# Nanobody substitutions against a halobacterial output domain

The target was a halobacterial output domain-containing protein from Halobiforma.

Target sequence: MVTNDCDRSPDEPLLRTERRESESILQTLVRAIAAAEGVPAAELEALYESVDAGALAELLEHADRRGTEVRVGFTVGEYDVVASLEETMTVHVYDGQ

Starting nanobody, numbered sequentially along the chain: QVQLVESGGGLVQAGGSLRLSCAASGFTFGILNMAWYRQAPGKEREWVAAINIRRGTTRYADSVKGRFTISRDNAKNTVYLQMNSLKPEDTAVYYCNVNRRDPDYGVEGYWGQGTQVTVSA

The predicted pose of the binder on its target:
């Protein structure tokens, strides 16, 4: 019998990543999702099929230059991802439905 | 303290099979995924296969699809790599990789010491 995992809250992320000083916004997104998937960045087919990562990075870079706080949510494969841009950029990856 | 122990490597003729094991110990919580990588002499380390621990979803590099199968035993925190139809090109040191979530939801990666697989023509 397969049961739901009732030990894990739906609001609890699988992982959280902050942007490093040496990283672009795109590099931060890729690193977070690759860590959740357990594959190298080059193998993130689901990201490139689910969202235009370049366009997303450009949106966040524009907001960063203007000092606008932004939160963007999207789904990649079996994961829900939230990128938040405030004083620093953070990425939360959640187990999807 | 975290330990990863690979086993099952050896010498086999082309067309043969081997089964690798990676036993993970010292992890209390937070294993996200486990993976196999390989490195042939003079080459960069190459990803081979990965498995999501909670859902059991598997991913494979194109070069091994249809020949290799990654699987897990949740009770033992052990992952396996069944390697069939082996080719000389599969000769490499095979490394186990584990990514885990720490209490602050960061990610830590751990590597085993590797096990040698040699496939003779």
């Amino acid at each position: 019998m397969v049961t739901n995992d009732c030990d894990r809250s739906p609001d609890e992320p699988l992982l959280r990543t902050e942007r490093r000083e040496s990283e672009s916004i795109l590099q931060t997104l890729v690193r977070a999702i690759a860590a959740a998937e357990g594959v190298p960045a080059a193998e993130l087919e689901a990201l490139y099929e689910s969202v235009d990562a370049g366009a997303l990075a450009e949106l966040l870079e524009h907001a960063d230059r203007r000092g606008t706080e932004v939160r963007v949510g999207f789904t990649v494969g079996e994961y829900d991802v939230v990128a938040s841009l405030e004083e620093t950029m953070t990425v939360h990856v959640y187990d999807g439905q | 303290q975290v330990q990863l122990v690979e086993s099952g490597g050896g010498l086999v003729q082309a067309g043969g099979s081997l089964r690798l094991s990676c036993a993970a110990s010292g992890f209390t919580f937070g294993i996200l995924n486990m993976a196999w990588y390989r490195q042939a002499p003079g080459k960069e380390r190459e990803w081979v296969a990965a498995i999501n621990i909670r859902r059991g979803t598997t991913r494979y590099a194109d070069s091994v699809k249809g020949r290799f199968t990654i699987s897990r035993d949740n009770a033992k925190n052990t992952v396996y790599l069944q390697m069939n139809s082996l080719k000389p090109e599969d000769t490499a040191v095979y490394y186990c990789n584990v990514n885990r979530r720490d209490p602050d939801y960061g990610v830590e990666g751990y590597w085993g010491q590797g096990t040698q697989v040699t496939v003779s023509a």

All structures and binding effects described here were computed, and none was measured.

## G to R at position 106

Changing G to R at position 106, in CDR3, was expected to enhance affinity. Glycine had only grazed the target's R16, whereas arginine formed a salt bridge with the target's E18. That pairing probably outweighed the cost of placing a positive charge near R16. This mutant became the current lead.

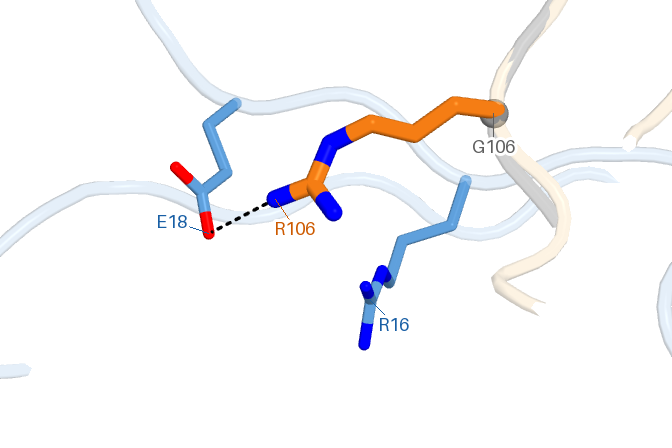
G to R at position 106 beside the target's R16 and E18, with the old side chain gray, the new one orange and target residues blue. In every panel, a dashed line is a polar contact in that particular model; the text goes by what most predictions agree on, which may be fewer bonds.

## D to N at position 104

Predicted binding was essentially unchanged by D to N at position 104. This CDR3 residue lost a backbone hydrogen bond to the target's R16, while the binder's R59 gained one to the backbone of the target's E43. The two may have balanced, and the substitution was not kept.

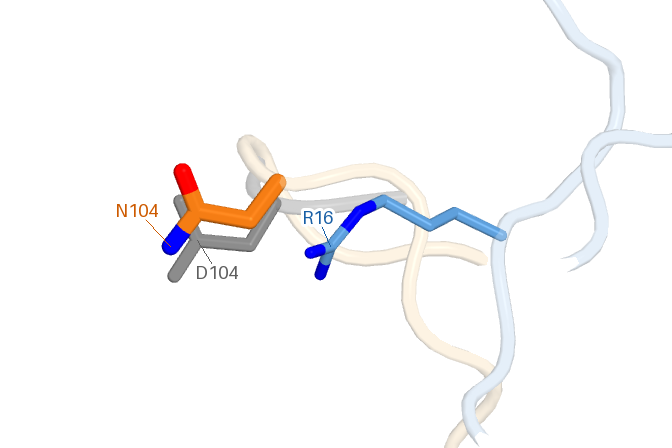
D to N at position 104, with the target's R16.

## N to L at position 33, A to K at 50, Y to R at 105

With these three substitutions, one in each CDR, the mutant was far inferior by the score and was discarded. No reliable binding pose emerged. In the current lead, the binder's N33 and A50 lay against the target's E37 and G38, while its Y105 packed on E12, P13, L15 and R16. Crowding at the first site or loss of the aromatic ring at the second could have been responsible.

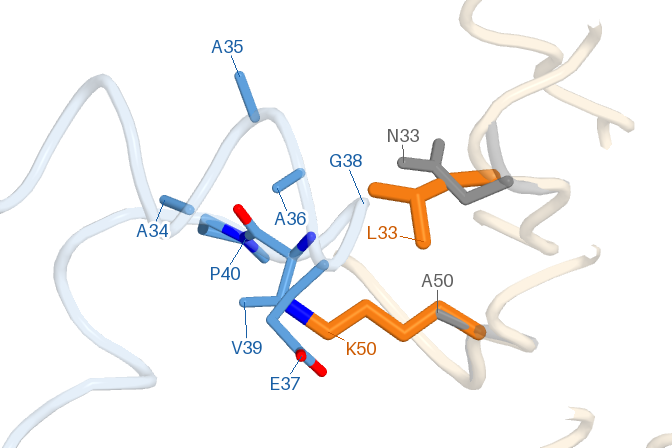
N to L at position 33 and A to K at 50, overlaid on the earlier pose near the target's A34 through P40.

## N to A at position 33

Predicted binding was stronger with N to A at position 33, in CDR1. Asparagine had hydrogen-bonded to the backbone of the target's A35 and A36; alanine simply rested against E37. Nearby, the binder's A50 packed on the target's G38, its N52 bonded to E37, and its N99 bonded to the A35 backbone. The smaller side chain may have let these neighbors settle closer. This mutant became the current lead.

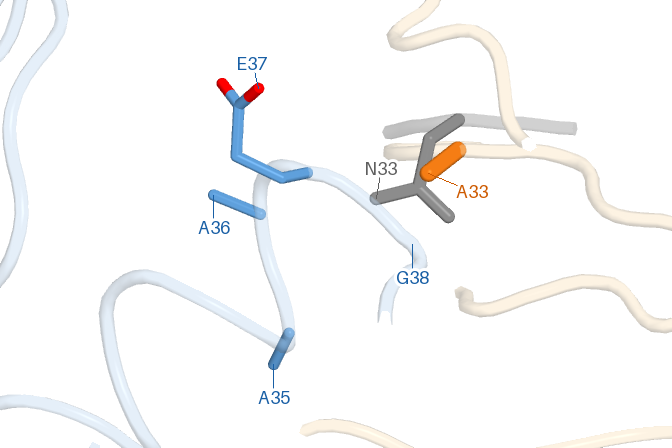
N to A at position 33, with the target's A35, A36, E37 and G38.

## R to G at position 55

Substituting R to G at position 55, in CDR2, was expected to reduce affinity. Arginine had made salt bridges with the target's E78 and D95 and a hydrogen bond to the G96 backbone. Glycine made no lasting contact, which suggested that this acidic patch needed a positive partner. R55 was retained.

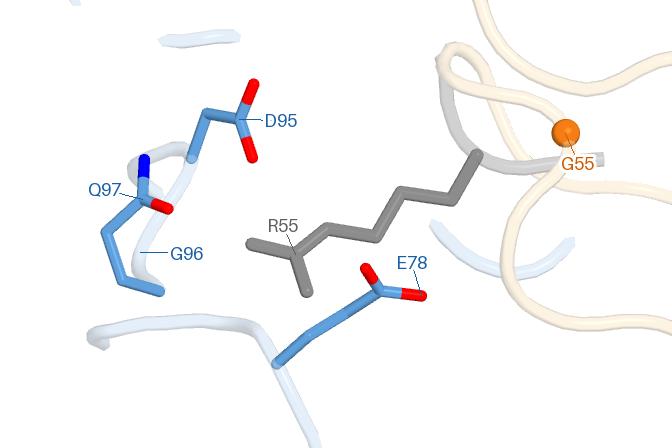
R to G at position 55, with the target's E78, D95, G96 and Q97.

## L to Y at position 32, R to H at 106, V to W at 107

Together, these CDR1 and CDR3 substitutions made predicted binding much weaker. The binder's Y32 reached the target's A35 and A36 but let go of L14, and its W107 added packing on T17 and R31. Histidine at 106 lost the salt bridge to the target's E18. The extra aromatic contacts were not enough, although no single substitution could be blamed. All three were dropped.

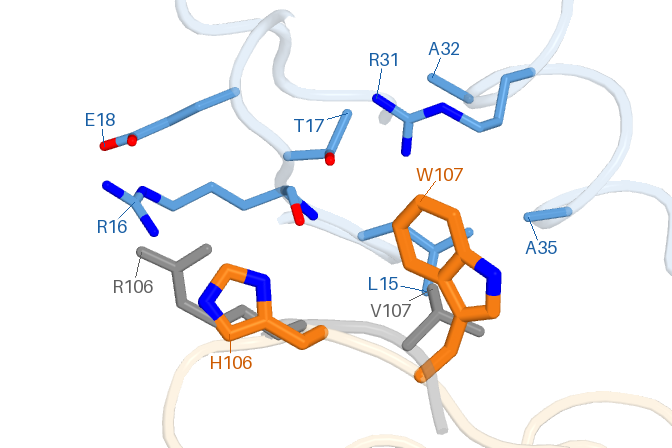
V to W at position 107 and R to H at 106, with the target's L15 through E18, R31, A32 and A35.

## I to L at position 51

The mutant with I to L at position 51, in CDR2, was level with the current lead by the score. Isoleucine had scarcely reached the target's E37, and leucine had no stable contact. A similar hydrophobic residue seemed tolerable at the edge of the interface, but I51 stayed.

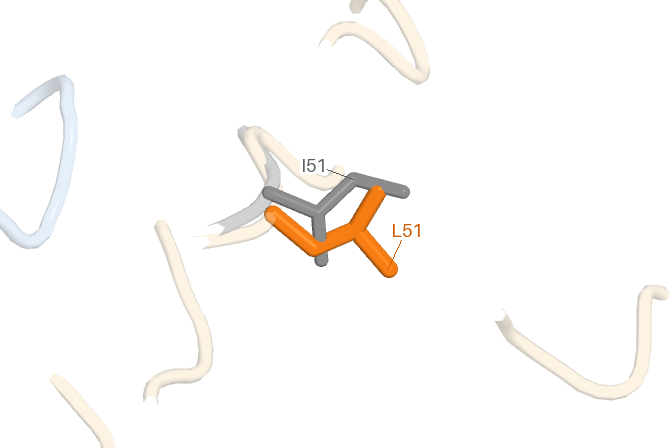
I to L at position 51, with no target residue near enough to draw.

## T to I at position 57, R to N at 101, R to W at 106

This combination was expected to reduce affinity greatly and was not adopted. In CDR2, I57 gained packing on the target's E78. In CDR3, N101 bonded to the target's L14 backbone instead of E12 and P13, and W106 lay across R16, T17 and E18. Two salt bridges, to E12 and E18, had gone, but their separate costs could not be resolved.

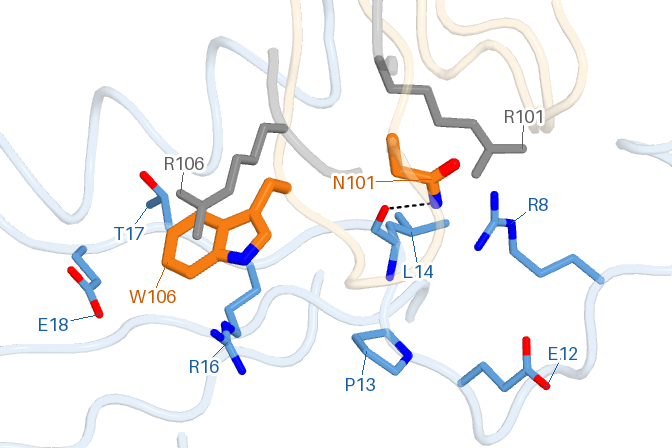
R to W at position 106 and R to N at 101, with the target's R8, E12 through L14 and R16 through E18.

## I to T at position 51, R to W at 59, N to Y at 99

Predicted binding was far weaker for this mutant, so the current lead stood. The binder's T51 remained peripheral. W59, in CDR2, packed on the target's E37, V39 and L44, but offered E37 only a hydrogen bond where arginine had made a salt bridge. Y99, in CDR3, traded a bond to the target's A35 backbone for packing on G38. Bulky rings may have been poor replacements for those polar contacts.

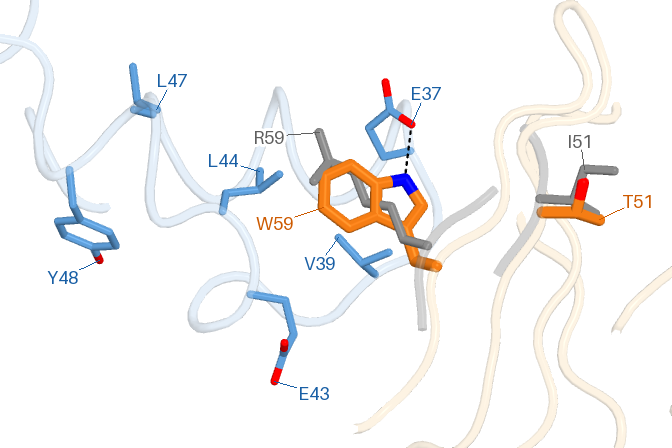
R to W at position 59 and I to T at 51, with the target's E37, V39, E43, L44, L47 and Y48.

## R to Y at position 101

On its own, R to Y at position 101 was far inferior by the score. Tyrosine lost arginine's bonds to the target's E12 and P13 and only brushed L14. The binder's D104 and R106 also lost their bonds to the target's R16 and E18, suggesting that the ring disturbed CDR3 more widely. The substitution was rejected.

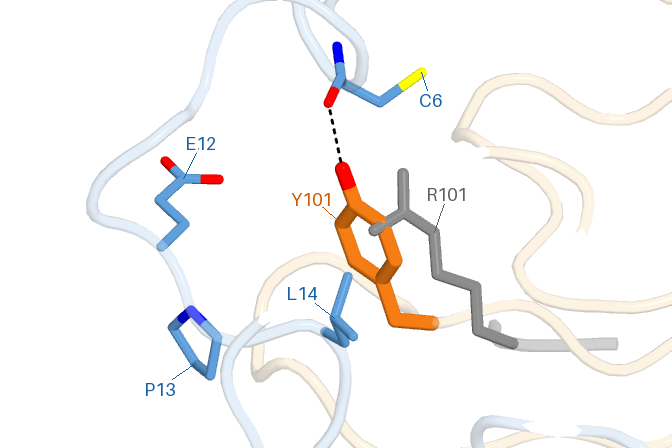
R to Y at position 101, with the target's C6, E12, P13 and L14.

## R to T at position 54, R to I at 55, R to S at 59

Replacing these three CDR2 arginines was expected to reduce affinity. T54 and I55 still packed against the target, but the salt bridges to its D95 and E78 disappeared, and S59 gave up the one to E37. Neutral side chains apparently suited this acidic surface less well, and the arginines were kept.

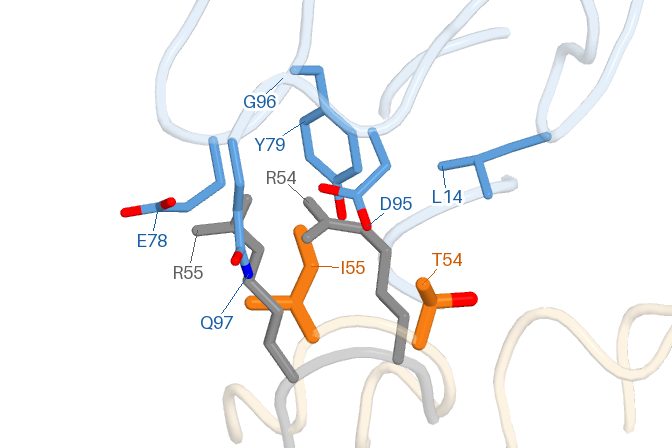
R to I at position 55 and R to T at 54, with the target's L14, E78, Y79 and D95 through Q97.

## A to F at position 50

With A to F at position 50, predicted binding was much weaker, and the model found no dependable pose. This CDR2 alanine had sat directly against the target's G38, probably leaving no room for a ring. The earlier mutant with lysine here had also lacked a reliable pose. A50 remained.

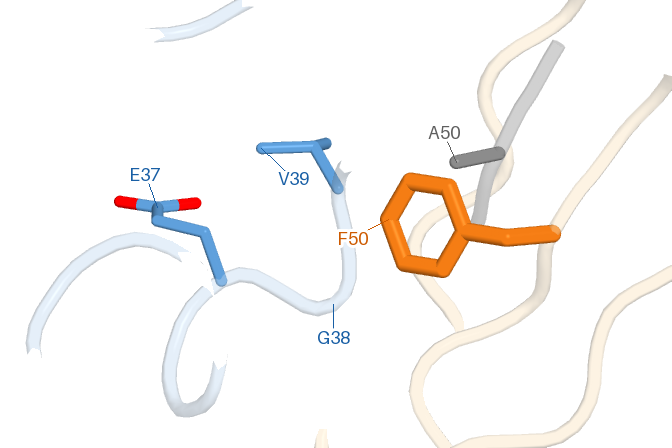
A to F at position 50, with the target's E37, G38 and V39.

## I to P at position 51

By the score, I to P at position 51 was inferior and was set aside. Like isoleucine, proline hardly met the target, yet the binder's A33, Y37 and A50 lost their packing on the target's E37, P40 and G38. Proline restricts the backbone and may have distorted the strand leading into CDR2.

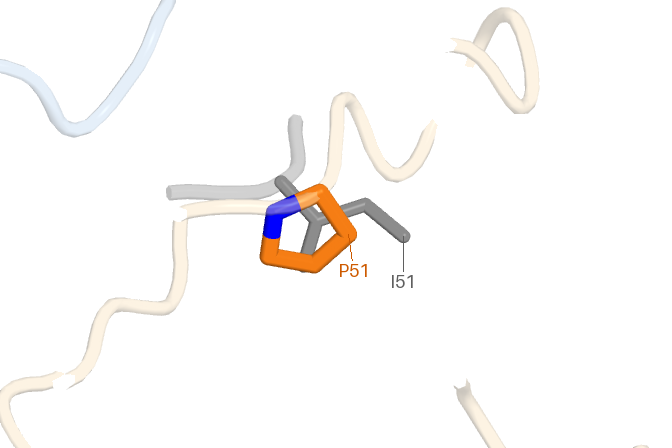
I to P at position 51, with no target residue within drawing range.

## L to M at position 32

A large reduction in affinity was expected from L to M at position 32, in CDR1. Both residues packed on the target's L14 and L15, though the binder's A33 and N52 lost their contacts with E37. Leucine's branched shape may have fitted better, but the contacts did not explain the size of the effect. L32 was retained.

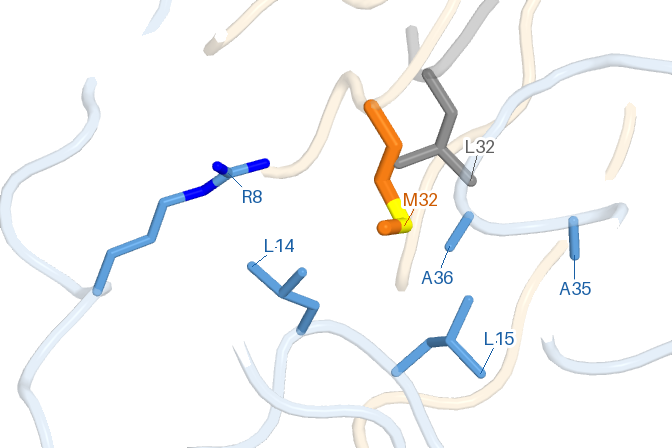
L to M at position 32, with the target's R8, L14, L15, A35 and A36.

## A to G at position 35, N to T at 52, R to K at 55

These three substitutions left predicted affinity about the same and were not carried forward. The binder's position 35, in CDR1, had little contact before or after. T52 packed on the target's E37 instead of hydrogen-bonding to it. K55 kept a salt bridge to the target's D95 but not to E78, so a positive charge there may have been sufficient.

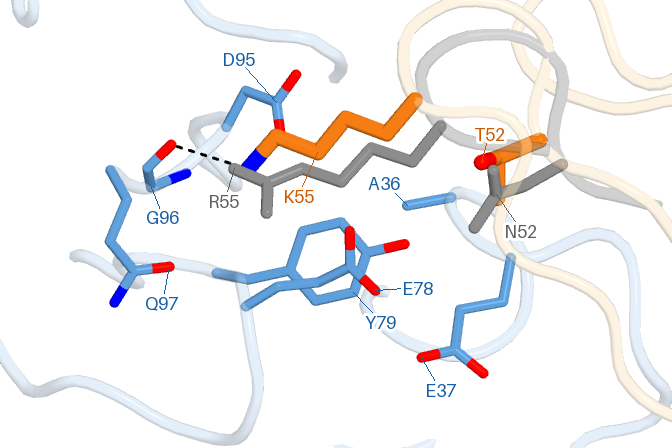
R to K at position 55 and N to T at 52, with the target's A36, E37, E78, Y79 and D95 through Q97.

## N to R at position 52, R to Y at 55, R to S at 101

This mutant was comparable by the score, and the current lead was unchanged. The pose shifted, and R52 took over the salt bridges to the target's E78 and D95, while Y55 packed on D95 and Q97. The acidic patch thus seemed to accept its positive partner from another position. In CDR3, S101 bonded to the target's R8 and L14 backbone, while R106 lost its pairing with E18.

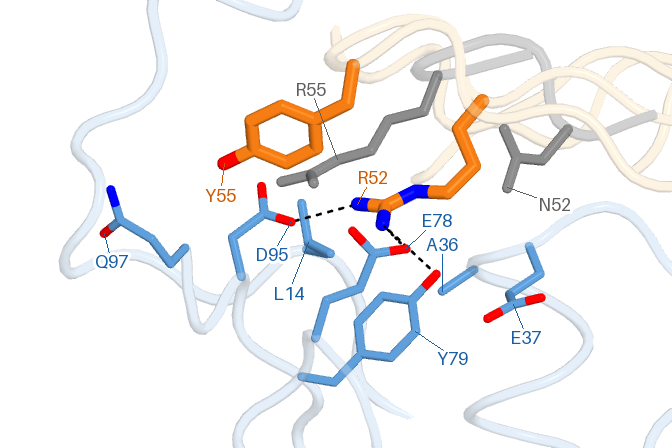
N to R at position 52 and R to Y at 55, with the target's L14, A36, E37, E78, Y79, D95 and Q97.

## R to S at position 101, D to N at 102, G to V at 109

Predicted binding was stronger with these CDR3 substitutions, and the mutant became the current lead. S101 exchanged arginine's bonds to the target's E12 and P13 for a hydrogen bond to the L14 backbone. Position 102, previously without a stable contact, bonded through its backbone to the target's R8, and the binder's Y105 also packed there. V109 made no lasting contact. The gain belonged to the set as a whole, but it indicated that the E12 salt bridge was dispensable.

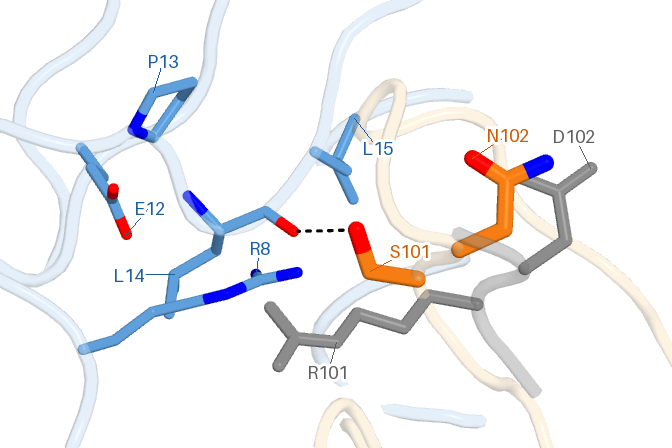
R to S at position 101 and D to N at 102, with the target's R8 and E12 through L15.

## T to L at position 28

No appreciable change in affinity was expected from T to L at position 28, in CDR1. Threonine had skimmed the target's T3, and leucine skimmed N4, probably too lightly to matter. The binder's R54 gained a salt bridge to the target's D5 without evident benefit, and T28 was kept.

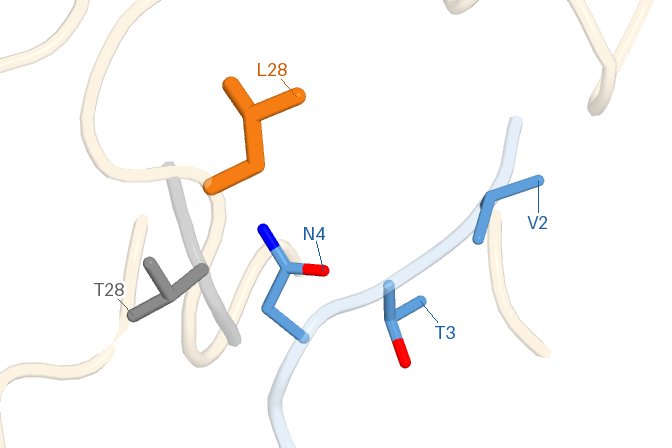
T to L at position 28, with the target's V2, T3 and N4.

## The final design and what the predictions favored

The best design carried N to A at position 33, R to S at 101, D to N at 102, G to R at 106 and G to V at 109. Its predicted binding was far stronger than that of the starting nanobody, and its interface was modelled with confidence.

Final sequence: QVQLVESGGGLVQAGGSLRLSCAASGFTFGILAMAWYRQAPGKEREWVAAINIRRGTTRYADSVKGRFTISRDNAKNTVYLQMNSLKPEDTAVYYCNVNRSNPDYRVEVYWGQGTQVTVSA

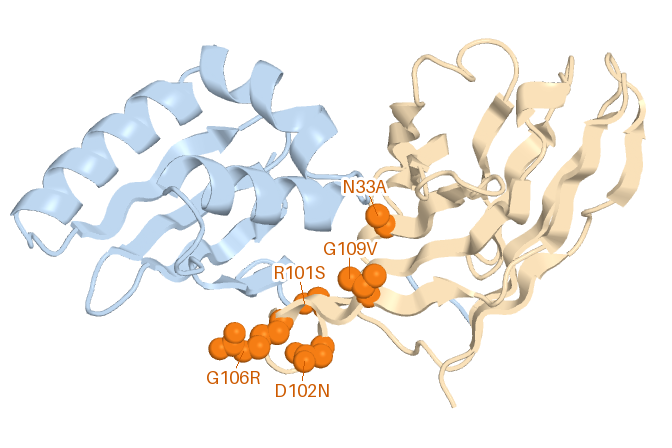
The final complex, with the target pale blue, the binder pale orange and the substituted side chains as orange spheres.

The predictions favored positive side chains facing the target's acidic residues. The binder's R54 and R55 served the patch formed by E78 and D95, R59 paired with E37, and R106 with E18. Lysine at 55, or arginine moved to 52, was tolerated within combinations.

Close packing carried much of the rest. Small residues at the binder's positions 33 and 50 suited the target's E37 and G38, beside framework W47 on V39, P40 and E43. Leucine at 32 and valine at 107 covered the target's L15, and Y105 spread over R8, E12, P13, L15 and R16. Small polar residues at 99 and 101 bonded to the target's backbone.

The predictions argued against bulk at position 50, tyrosine at 101, methionine at 32, proline at 51, and leaving E78 and D95 without a positive partner. Combinations that traded salt bridges for aromatic packing at 59 or 106 also fared poorly.